# Tuning an antibody Fv against a winged helix-turn-helix regulator

A phenylalanine on a β-strand is the landmark of this site, touched by both chains of the starting antibody and surrounded by charged residues. It belongs to a winged helix-turn-helix transcriptional regulator from Spartinivicinus.

Target: MHKEDLGMSLVQFAALLTIAREEGQGITEVKDRLGLPKATGTRTITALTERAGPGKEGYGLVDVRFDPMDARRKGLYLNEAGKEFVAKYVNMI

Starting Fv: VH: QVQLQQSGPELVKPGVSVKISCKASGYTFTSNYIYWVKQRPGQGLEWIGWIYPKDGITKYNEKFKGKATLTADTSSSTASMQLSSLTSEDSAVYFCARDRGLSLAYWGQGTSVTVSS VL: DIVLTQSPASLAVSLGQRATISCRASESLTSDLFSDLNWYQQKPGQPPKLLIYRASNLESGIPARFSGSGSRTDFTLTINPVEADDVATYYCQQSVSEVITFGSGTKLEIK

The two are predicted to dock like this:
């Protein structure tokens, strides 16, 4: 899939798939698995949520939630739109 | 559209239990948390706890442990809260709400519980 | 528990003017990713309605005259211009801690 066809960068898509493979990961875990610097990792993950920043829309595919097993922690999860999006591309593989 | 429809008002005597229901529609019930919030007359909002219907896992405000019990029935898309050993301090409106991320974007209409002798 | 102190407890504002509501947290609400401080409007007999999430993001369907700002411990809800429909109580709420807390509320009236 060509990056421009999705409107999503390759690193954003890689982050999305990383979250999809193991939901509940923290921001630091996803950032580290992708080998991203802290600021780039934060920006990449934020863009997958509803807002990429104040007044900037994100892709709306990922939510941050309390970890159900340990509510002191927060994790990254696909929302319904994210699950549909990933399922579409998994079927293309 | 997401809707949370709560059960009707309850007028009960001290010492009994009551169960408030919150029927969800317009989304996948197991994909989001259901939060419960208490509001006494003329007062602010107090978080009771949440439930993750996918696994039935709950988190309670320590103040409400032993008072509130949260459950979810995925076959009927219904979250419920049981309040036990009711006293006048439990007289309030109780809301269920569905999260979106870490905010409460969708709310039930509220269920009034009045405890009187 | 994170205590959220709202001020003022009530205010009266003329139609067309600016209303400013403050929420101060007992500890920083800013993390590496977000400031998880939300604002709600509540009218009598109704549930709360989400206005602002993550300190500054306007909820869909909420008029642009509502805005949020702030970071760390100091947050502000601004209504400009104030309209008659804005008569309500406003609450801040944090989801930074596992123990969710709300502010004590600010009642807005038209003078």
């Amino acid at each position: 899939m060509h990056k421009e066809d999705l409107g999503m960068s390759l690193v954003q898509f890689a982050a999305l798939l990383t979250i999809a493979r193991e939901e509940g990961q923290g921001i630091t875990e996803v950032k580290d698995r992708l080998g991203l610097p802290k600021a780039t990792g934060t920006r990449t993950i934020t863009a997958l949520t509803e807002r990429a920043g104040p007044g900037k829309e994100g892709y709306g595919l990922v939510d941050v939630r309390f970890d159900p097993m340990d509510a002191r922690r927060k994790g990254l999860y696909l929302n319904e739109a994210g699950k549909e999006f990933v399922a579409k591309y998994v079927n293309m593989i | 559209q997401v809707q949370l429809q709560q059960s009707g008002p309850e007028l009960v005597k001290p010492g009994v239990s009551v169960k408030i229901s919150c029927k969800a529609s317009g989304y996948t019930f197991t994909s989001n948390y259901i939060y419960w919030v208490k509001q006494r007359p003329g007062q602010g909002l107090e978080w009771i706890g949440w439930i993750y219907p996918k696994d039935g896992i709950t988190k309670y405000n320590e103040k409400f442990k032993g008072k509130a019990t949260l459950t979810a029935d995925t076959s009927s898309s219904t979250a419920s809260m049981q309040l036990s050993s009711l006293t006048s301090e439990d007289s309030a409106v109780y809301f269920c709400a569905r999260d979106r991320g870490l905010s409460l974007a969708y709310w039930g209409q509220g269920t009034s519980v009045t405890v009187s002798s | 528990d994170i205590v959220l102190t709202q001020s003022p407890a009530s205010l009266a504002v003329s139609l067309g003017q600016r209303a400013t509501i403050s929420c101060r947290a007992s500890e920083s609400l800013t993390s590496d990713l977000f400031s998880d401080l939300n604002w709600y409007q509540q009218k009598p007999g109704q549930p709360p309605k989400l206005l602002i999430y993550r300190a500054s993001n306007l909820e869909s369907g909420i008029p642009a005259r509502f805005s949020g700002s702030g970071s760390r411990t100091d947050f502000t809800l601004t209504i400009n211009p104030v309209e008659a429909d804005d008569v309500a109580t406003y609450y801040c709420q944090q989801s930074v801690s596992e123990v969710i807390t709300f502010g004590s509320g600010t009642k807005l009236e038209i003078k």

Every structure and binding outcome here is computed, not measured. Numbering runs sequentially along each chain rather than following an antibody scheme. Binder residues carry VH or VL, and unlabeled residues are the target's.

Initially, that phenylalanine, F66, lies against VH Y33, VH L102, VL S95 and VL I100. Salt bridges join VL D36 to K74, VL D32 to K38 and VH R100 to E50. Each design is built from and compared with the best so far, called the working design.

## 1. VH L102R and VL R54Y

In the model, VH L102R with VL R54Y makes the binder far less sticky. VH L102 in CDR-H3 nestles among V64, R65, F66 and K74, while VL R54 hydrogen-bonds to T49 and the R51 backbone. The variant has no reliable pose. Burying a positive charge beside K74 is plausibly costly, but losing those hydrogen bonds could be too.

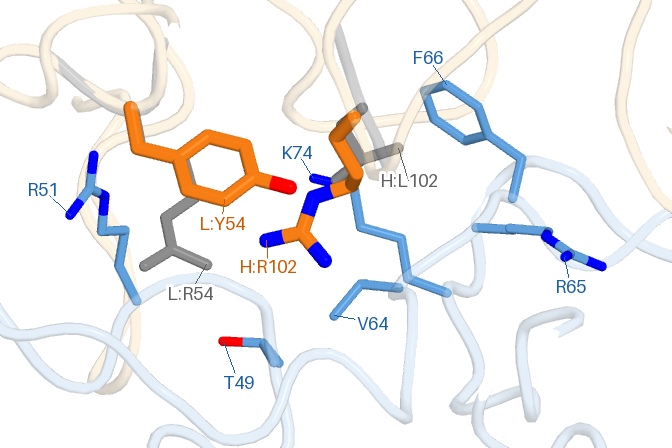
VH L102R and VL R54Y overlaid on the earlier pose, with old side chains gray, new ones orange, and target residues including R51, F66 and K74 blue. Here and below, any dashes link polar atoms that lie close in one sampled model; the description keeps to bonds found in a majority of the models.

## 2. VH T28R/Y33M

The predicted outcome of VH T28R/Y33M is no real change in binding. VH R28 gives up the threonine's hydrogen bonds to E80 and approaches the like-charged K83. VH M33 loses the tyrosine's bond to the F66 backbone but lies against both F66 and P68. Extra nonpolar contact may offset the polar losses. The starting Fv remains the working design.

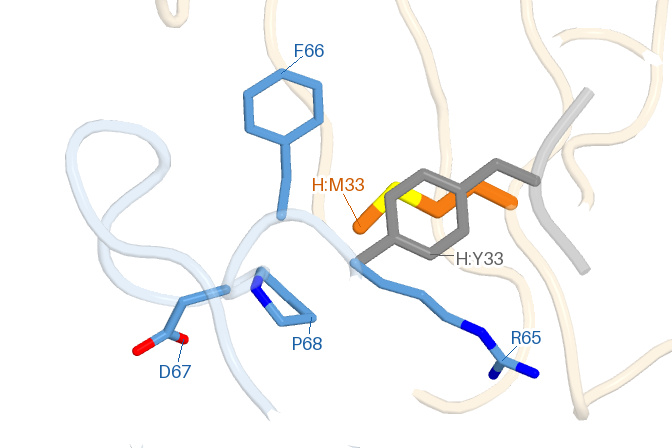
VH Y33M beside target R65, F66 and P68.

## 3. VH I57V/R100Q/G101N

The VH I57V/R100Q/G101N variant is predicted to perform worse than the working design. The shorter VH V57 hardly reaches P68, and VH Q100 touches E50 without the arginine's salt bridge. VH N101 adds a hydrogen bond to the V64 backbone, apparently too little to compensate, and VL D32 also loses its salt bridge.

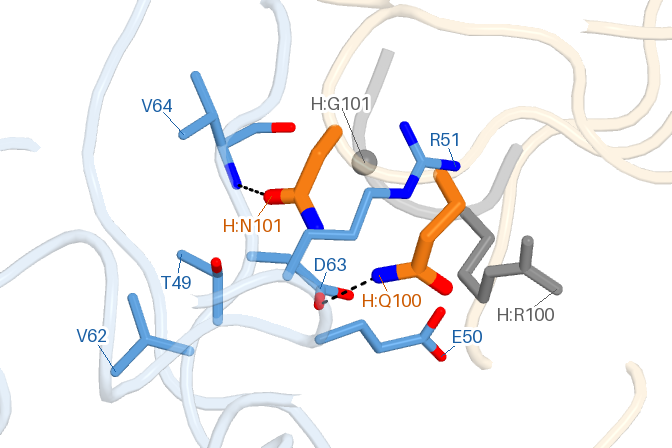
VH R100Q/G101N near target E50, R51 and V64.

## 4. VL S95N/S97G

The modeled complex suggests that VL S95N/S97G leaves binding about the same. In CDR-L3, VL N95 keeps the backbone hydrogen bond to K74 but loses contact with F66, while VL position 97 stays peripheral. The pose shifts, exchanging the VH R100 salt bridge for one between VH K54 and E80, perhaps an even trade. Neither substitution is kept.

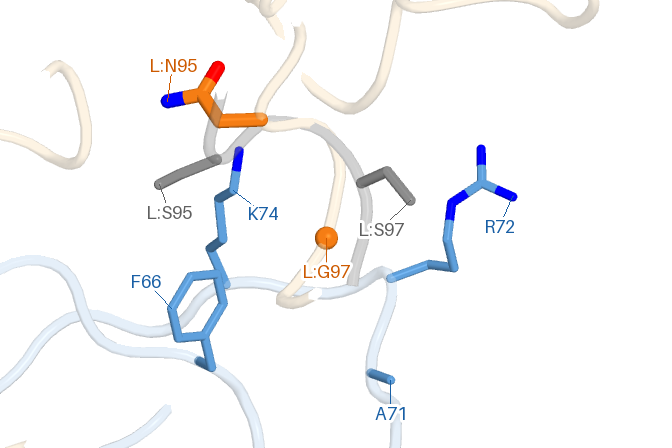
VL S95N/S97G near target F66, R72 and K74.

## 5. VH Y33I and VL S95E

VH Y33I with VL S95E is predicted to reduce affinity sharply. Both original residues touch F66, and the variant cannot be placed with confidence. Design 2 tolerated losing the tyrosine's hydrogen bond, so likelier causes are isoleucine's branched shape or a carboxylate forced against the F66 ring.

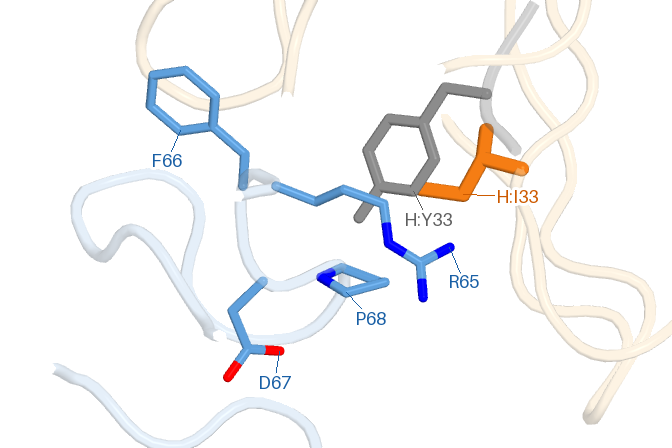
VH Y33I beside target F66 and P68.

## 6. VL N57D/V96F

The computed affinity of VL N57D/V96F probably rises above that of the working design. VL D57 still rests against R51, and VL F96 retains the backbone bond to K74. Aspartate may suit the nearby arginine, although no salt bridge appears. Elsewhere, VH Y33 gains P68, VH W50 gains A71, and VL E98 no longer sits near the like-charged D70. The benefit may be indirect, and both substitutions are carried forward.

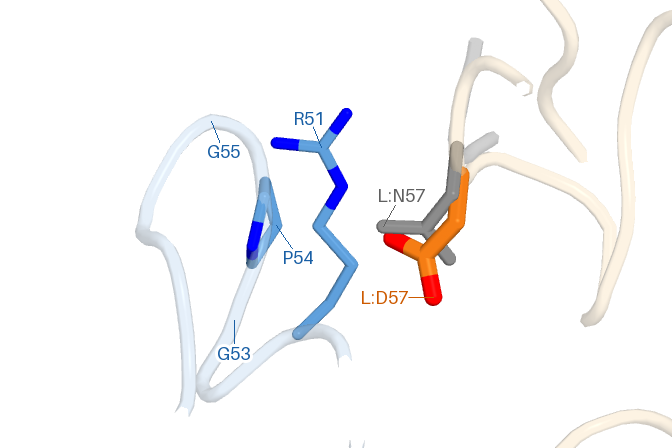
VL N57D near target R51 and P54.

## 7. VL S97G/E98L

VL S97G/E98L leaves the modeled binder much less sticky. VL S97 only grazes F66, whereas VL E98 lies across F66, A71 and R72. No dependable pose shows what replaces those contacts. The same glycine was tolerated in design 4, which casts suspicion on the leucine or the combination.

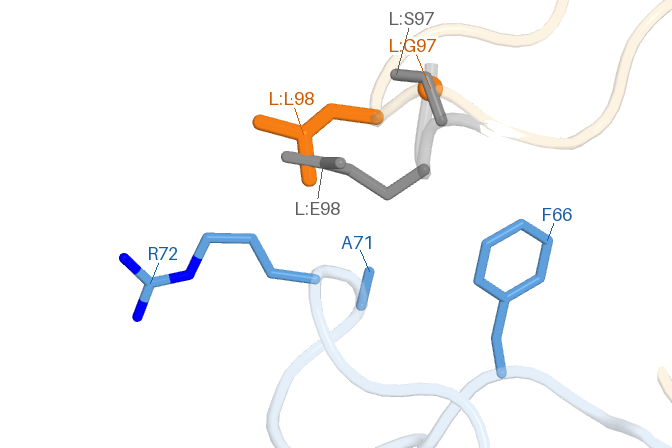
VL S97G/E98L with target F66, A71 and R72.

## 8. VL L33D/S97G

The expected result of VL L33D/S97G is a loss of binding. VL L33 in CDR-L1 covers the helical residues I27 and T42, but aspartate merely brushes T42. A short, charged side chain seems a poor substitute on this partly nonpolar patch. VL G97 stays marginal, and the VH contacts gained in design 6 disappear.

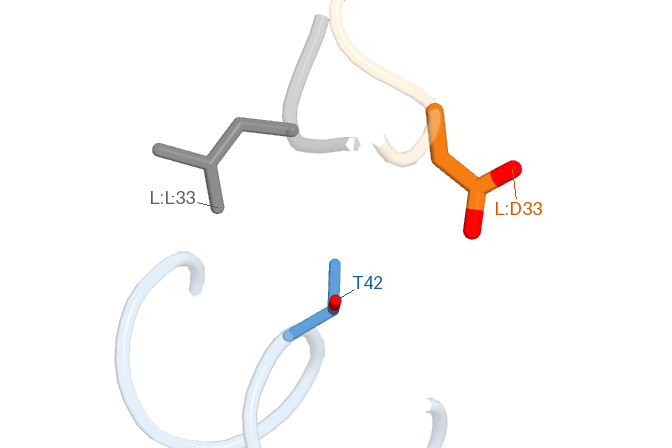
VL L33D beside target T42, with the old binder overlaid on the new pose.

## 9. VH G101S and VL S95A/F96L

The variant with VH G101S and VL S95A/F96L is predicted to perform far worse. VH S101 trades a backbone hydrogen bond to D63 for a bond to E50. VL A95 keeps its bond to K74 but loses F66, while VL L96 loses its own bond to K74. VL I100 also leaves F66, so a general loosening of CDR-L3 may be responsible.

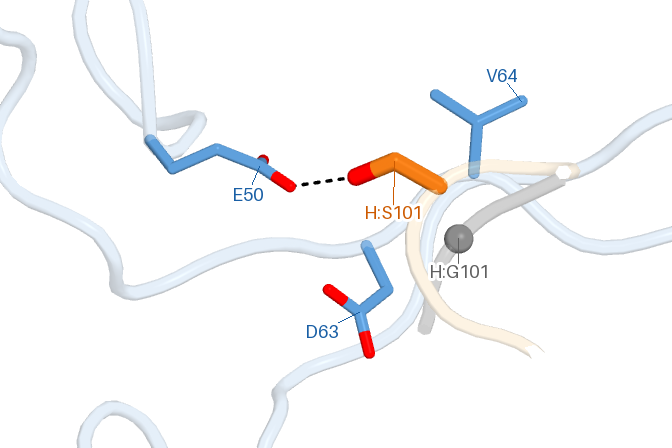
VH G101S near target E50, D63 and V64.

## 10. VH Y52R and VL E98W

Modeling suggests that VH Y52R with VL E98W does not appreciably change binding. VH R52 largely gives up the tyrosine's contact with P68, which VH W50 and VH K59 pick up. VL W98 retains F66 and A71 and forms a backbone-to-backbone hydrogen bond with A71, so negative charge seems dispensable there. The working design stays as it is.

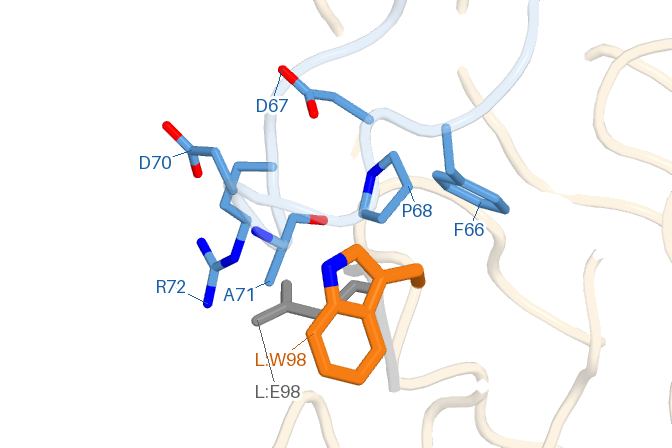
VL E98W among target F66, A71 and R72.

## 11. VH Y27W/S31Y

VH Y27W/S31Y is predicted to enhance affinity. In CDR-H1, VH Y31 preserves the serine's backbone bond to R65 and extends its ring onto the helix bearing E80 and K83. VH W27, like the tyrosine before it, scarcely meets E80. The added helix contact is the more visible explanation, though neither substitution is tested alone. Both join the working design.

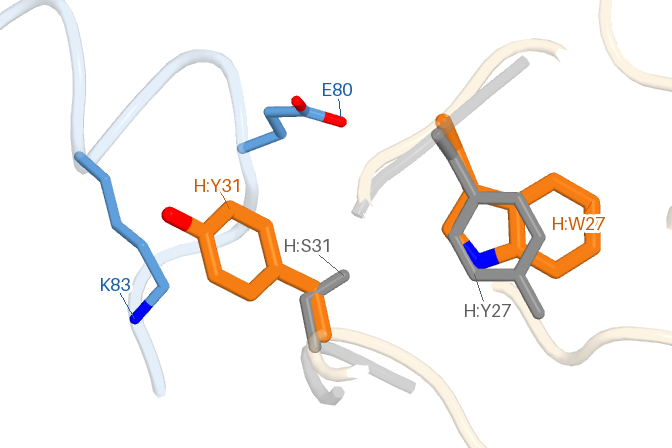
VH Y27W/S31Y near target E80 and K83.

## 12. VH Y31D and VL D36R/S95A

With VH Y31D and VL D36R/S95A, predicted affinity probably sinks far below that of the working design. VH D31 contacts N79 and E80 but brings negative charge close to D63 and E80. VL R36 replaces the salt bridge to K74 with a pairing of positive charges, VL A95 nearly loses F66, and the pose shifts. Repulsion on both chains is a reasonable reading.

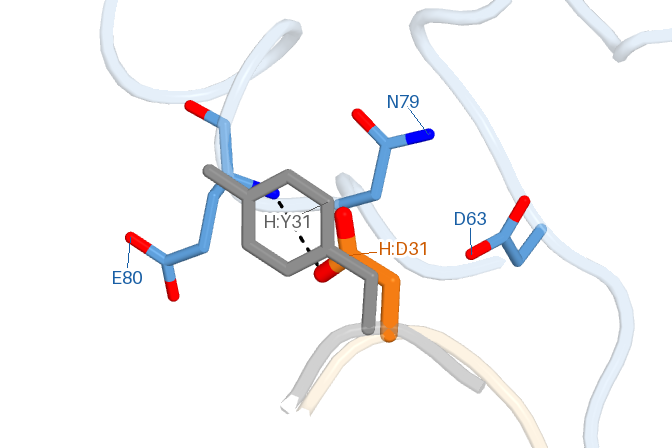
VH Y31D near target D63, N79 and E80, with the old binder overlaid on the new pose.

## 13. VL L33Y/D36R

VL L33Y/D36R is expected to make the binder far less sticky. It removes the aspartate that pairs with K74 and enlarges the side chain facing I27 and T42. The new pose is too uncertain to interpret. Sharing a large loss with design 12 implicates the charge reversal, although tyrosine could also crowd the helices.

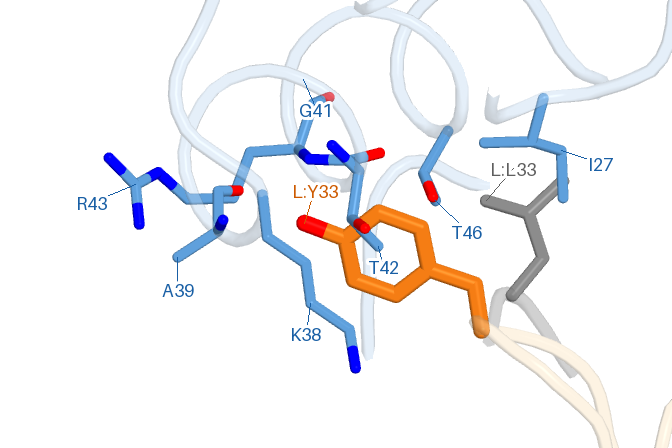
VL L33Y overlaid on the earlier pose, near target I27, K38 and T42.

## 14. VH K59F and VL F34H

The computed outcome of VH K59F with VL F34H is weaker binding. VH F59 makes fuller contact with A71 than lysine did. However, VL F34 sat against T46 and V64, and histidine only skims T46. The smaller, more polar ring probably gives up more than the VH substitution adds.

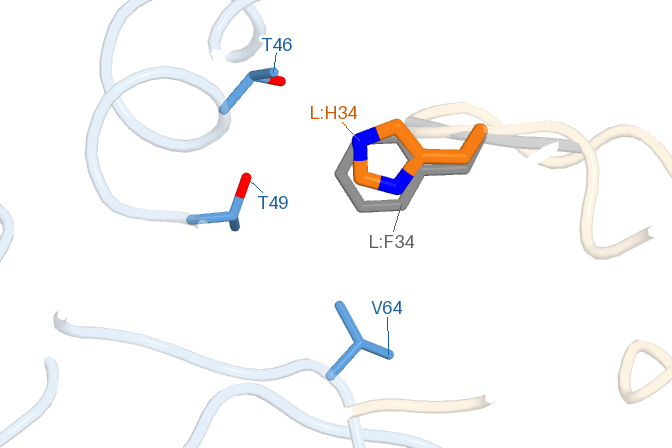
VL F34H beside target T46, T49 and V64.

## 15. VH Y35K/L102Y

The VH Y35K/L102Y variant performs far worse in the prediction. No trustworthy pose emerges, leaving only the old contacts as clues. Tyrosine may be too bulky for the space VH L102 fills between V64, F66 and K74. VH Y35 hardly touches F66, but lysine there could unsettle the antibody's own packing.

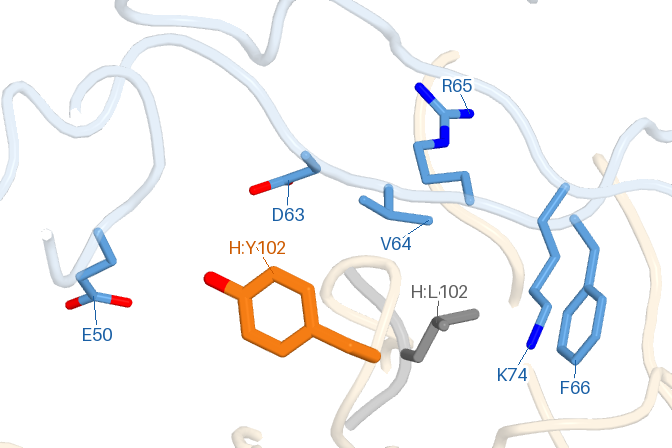
VH L102Y overlaid on the earlier pose, among target V64, F66 and K74.

## 16. VH Y52H/R100V/G101S

The modeled complex suggests that VH Y52H/R100V/G101S tightens binding. The pose shifts, and VH H52 meets R65 where tyrosine met P68. VH V100 keeps contact with E50 and adds both packing and a backbone hydrogen bond to R51, while VH S101, like the glycine, makes little contact.

VH N32 now bonds to E50 and VH Y31 to the A81 backbone, as CDR-H1 loses earlier bonds to E80 and R65. The gain seems to reflect this reseating as a whole, and all three substitutions are kept.

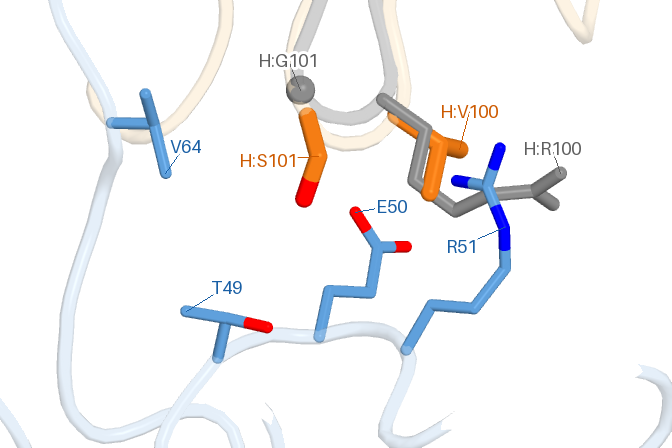
VH R100V/G101S near target E50, R51 and V64, with the old binder overlaid on the new pose.

## 17. VH Y31F and VL F96Y

VH Y31F with VL F96Y is predicted to reduce affinity. VH F31 still lies against N79 and E80 but lacks the hydroxyl to bond with the A81 backbone. VL Y96 reproduces the phenylalanine's contacts with R72 and K74. The missing hydrogen bond is the simplest explanation, though the added VL hydroxyl could also carry a cost.

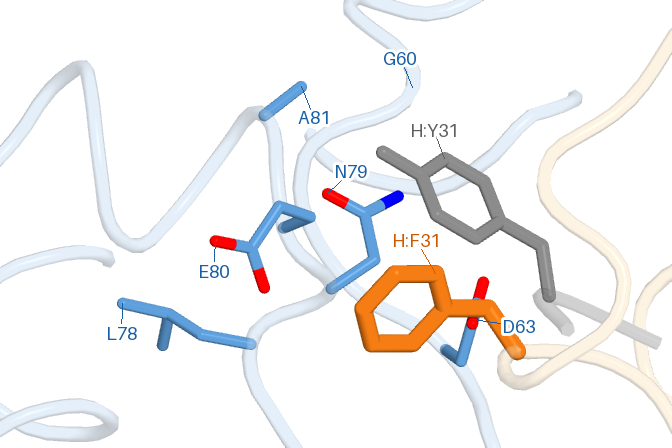
VH Y31F beside target N79, E80 and A81.

## What this target wants

The best overall is design 16, predicted to bind far better than the starting Fv. It carries VH Y27W/S31Y/Y52H/R100V/G101S and VL N57D/V96F.

Final Fv: VH: QVQLQQSGPELVKPGVSVKISCKASGWTFTYNYIYWVKQRPGQGLEWIGWIHPKDGITKYNEKFKGKATLTADTSSSTASMQLSSLTSEDSAVYFCARDVSLSLAYWGQGTSVTVSS VL: DIVLTQSPASLAVSLGQRATISCRASESLTSDLFSDLNWYQQKPGQPPKLLIYRASDLESGIPARFSGSGSRTDFTLTINPVEADDVATYYCQQSFSEVITFGSGTKLEIK

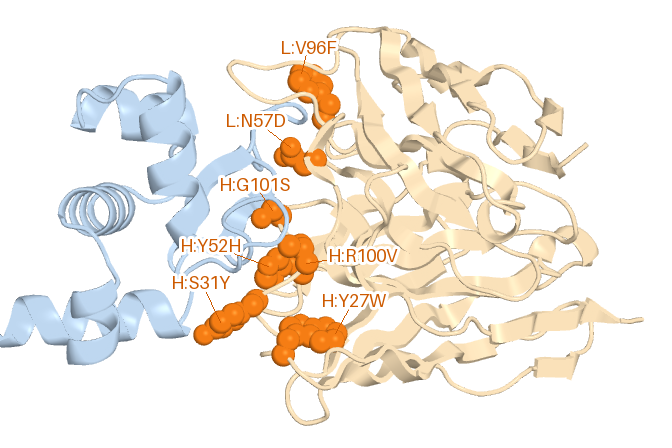
The final complex, with the target pale blue, the binder pale orange and side chains that differ from the start as orange spheres.

Its interface is confidently modeled, but substitutions always came in groups, so preferences at single positions remain inferences.

The predictions favor aromatic and aliphatic packing around F66, supplied by VH Y33, VH W50 and VH L102. Next to it, they favor an acid at VL 36 for K74, supported by backbone hydrogen bonds from VL S95 and VL F96. VL 98 accommodates glutamate or tryptophan against F66 and A71.

Toward the edges, the favored residues are a tyrosine at VH 31 that reaches the A81 backbone, and hydrophobic VL L33 and VL F34 against the helices. Valine suits VH 100 in the final pose, where it engages R51 while VH N32 and VH R98 partner E50.

The predictions argue against charged or bulkier replacements for VH L102, positive charge facing K74, negative charge beside D63 and E80, and more polar residues at VL 33 and 34.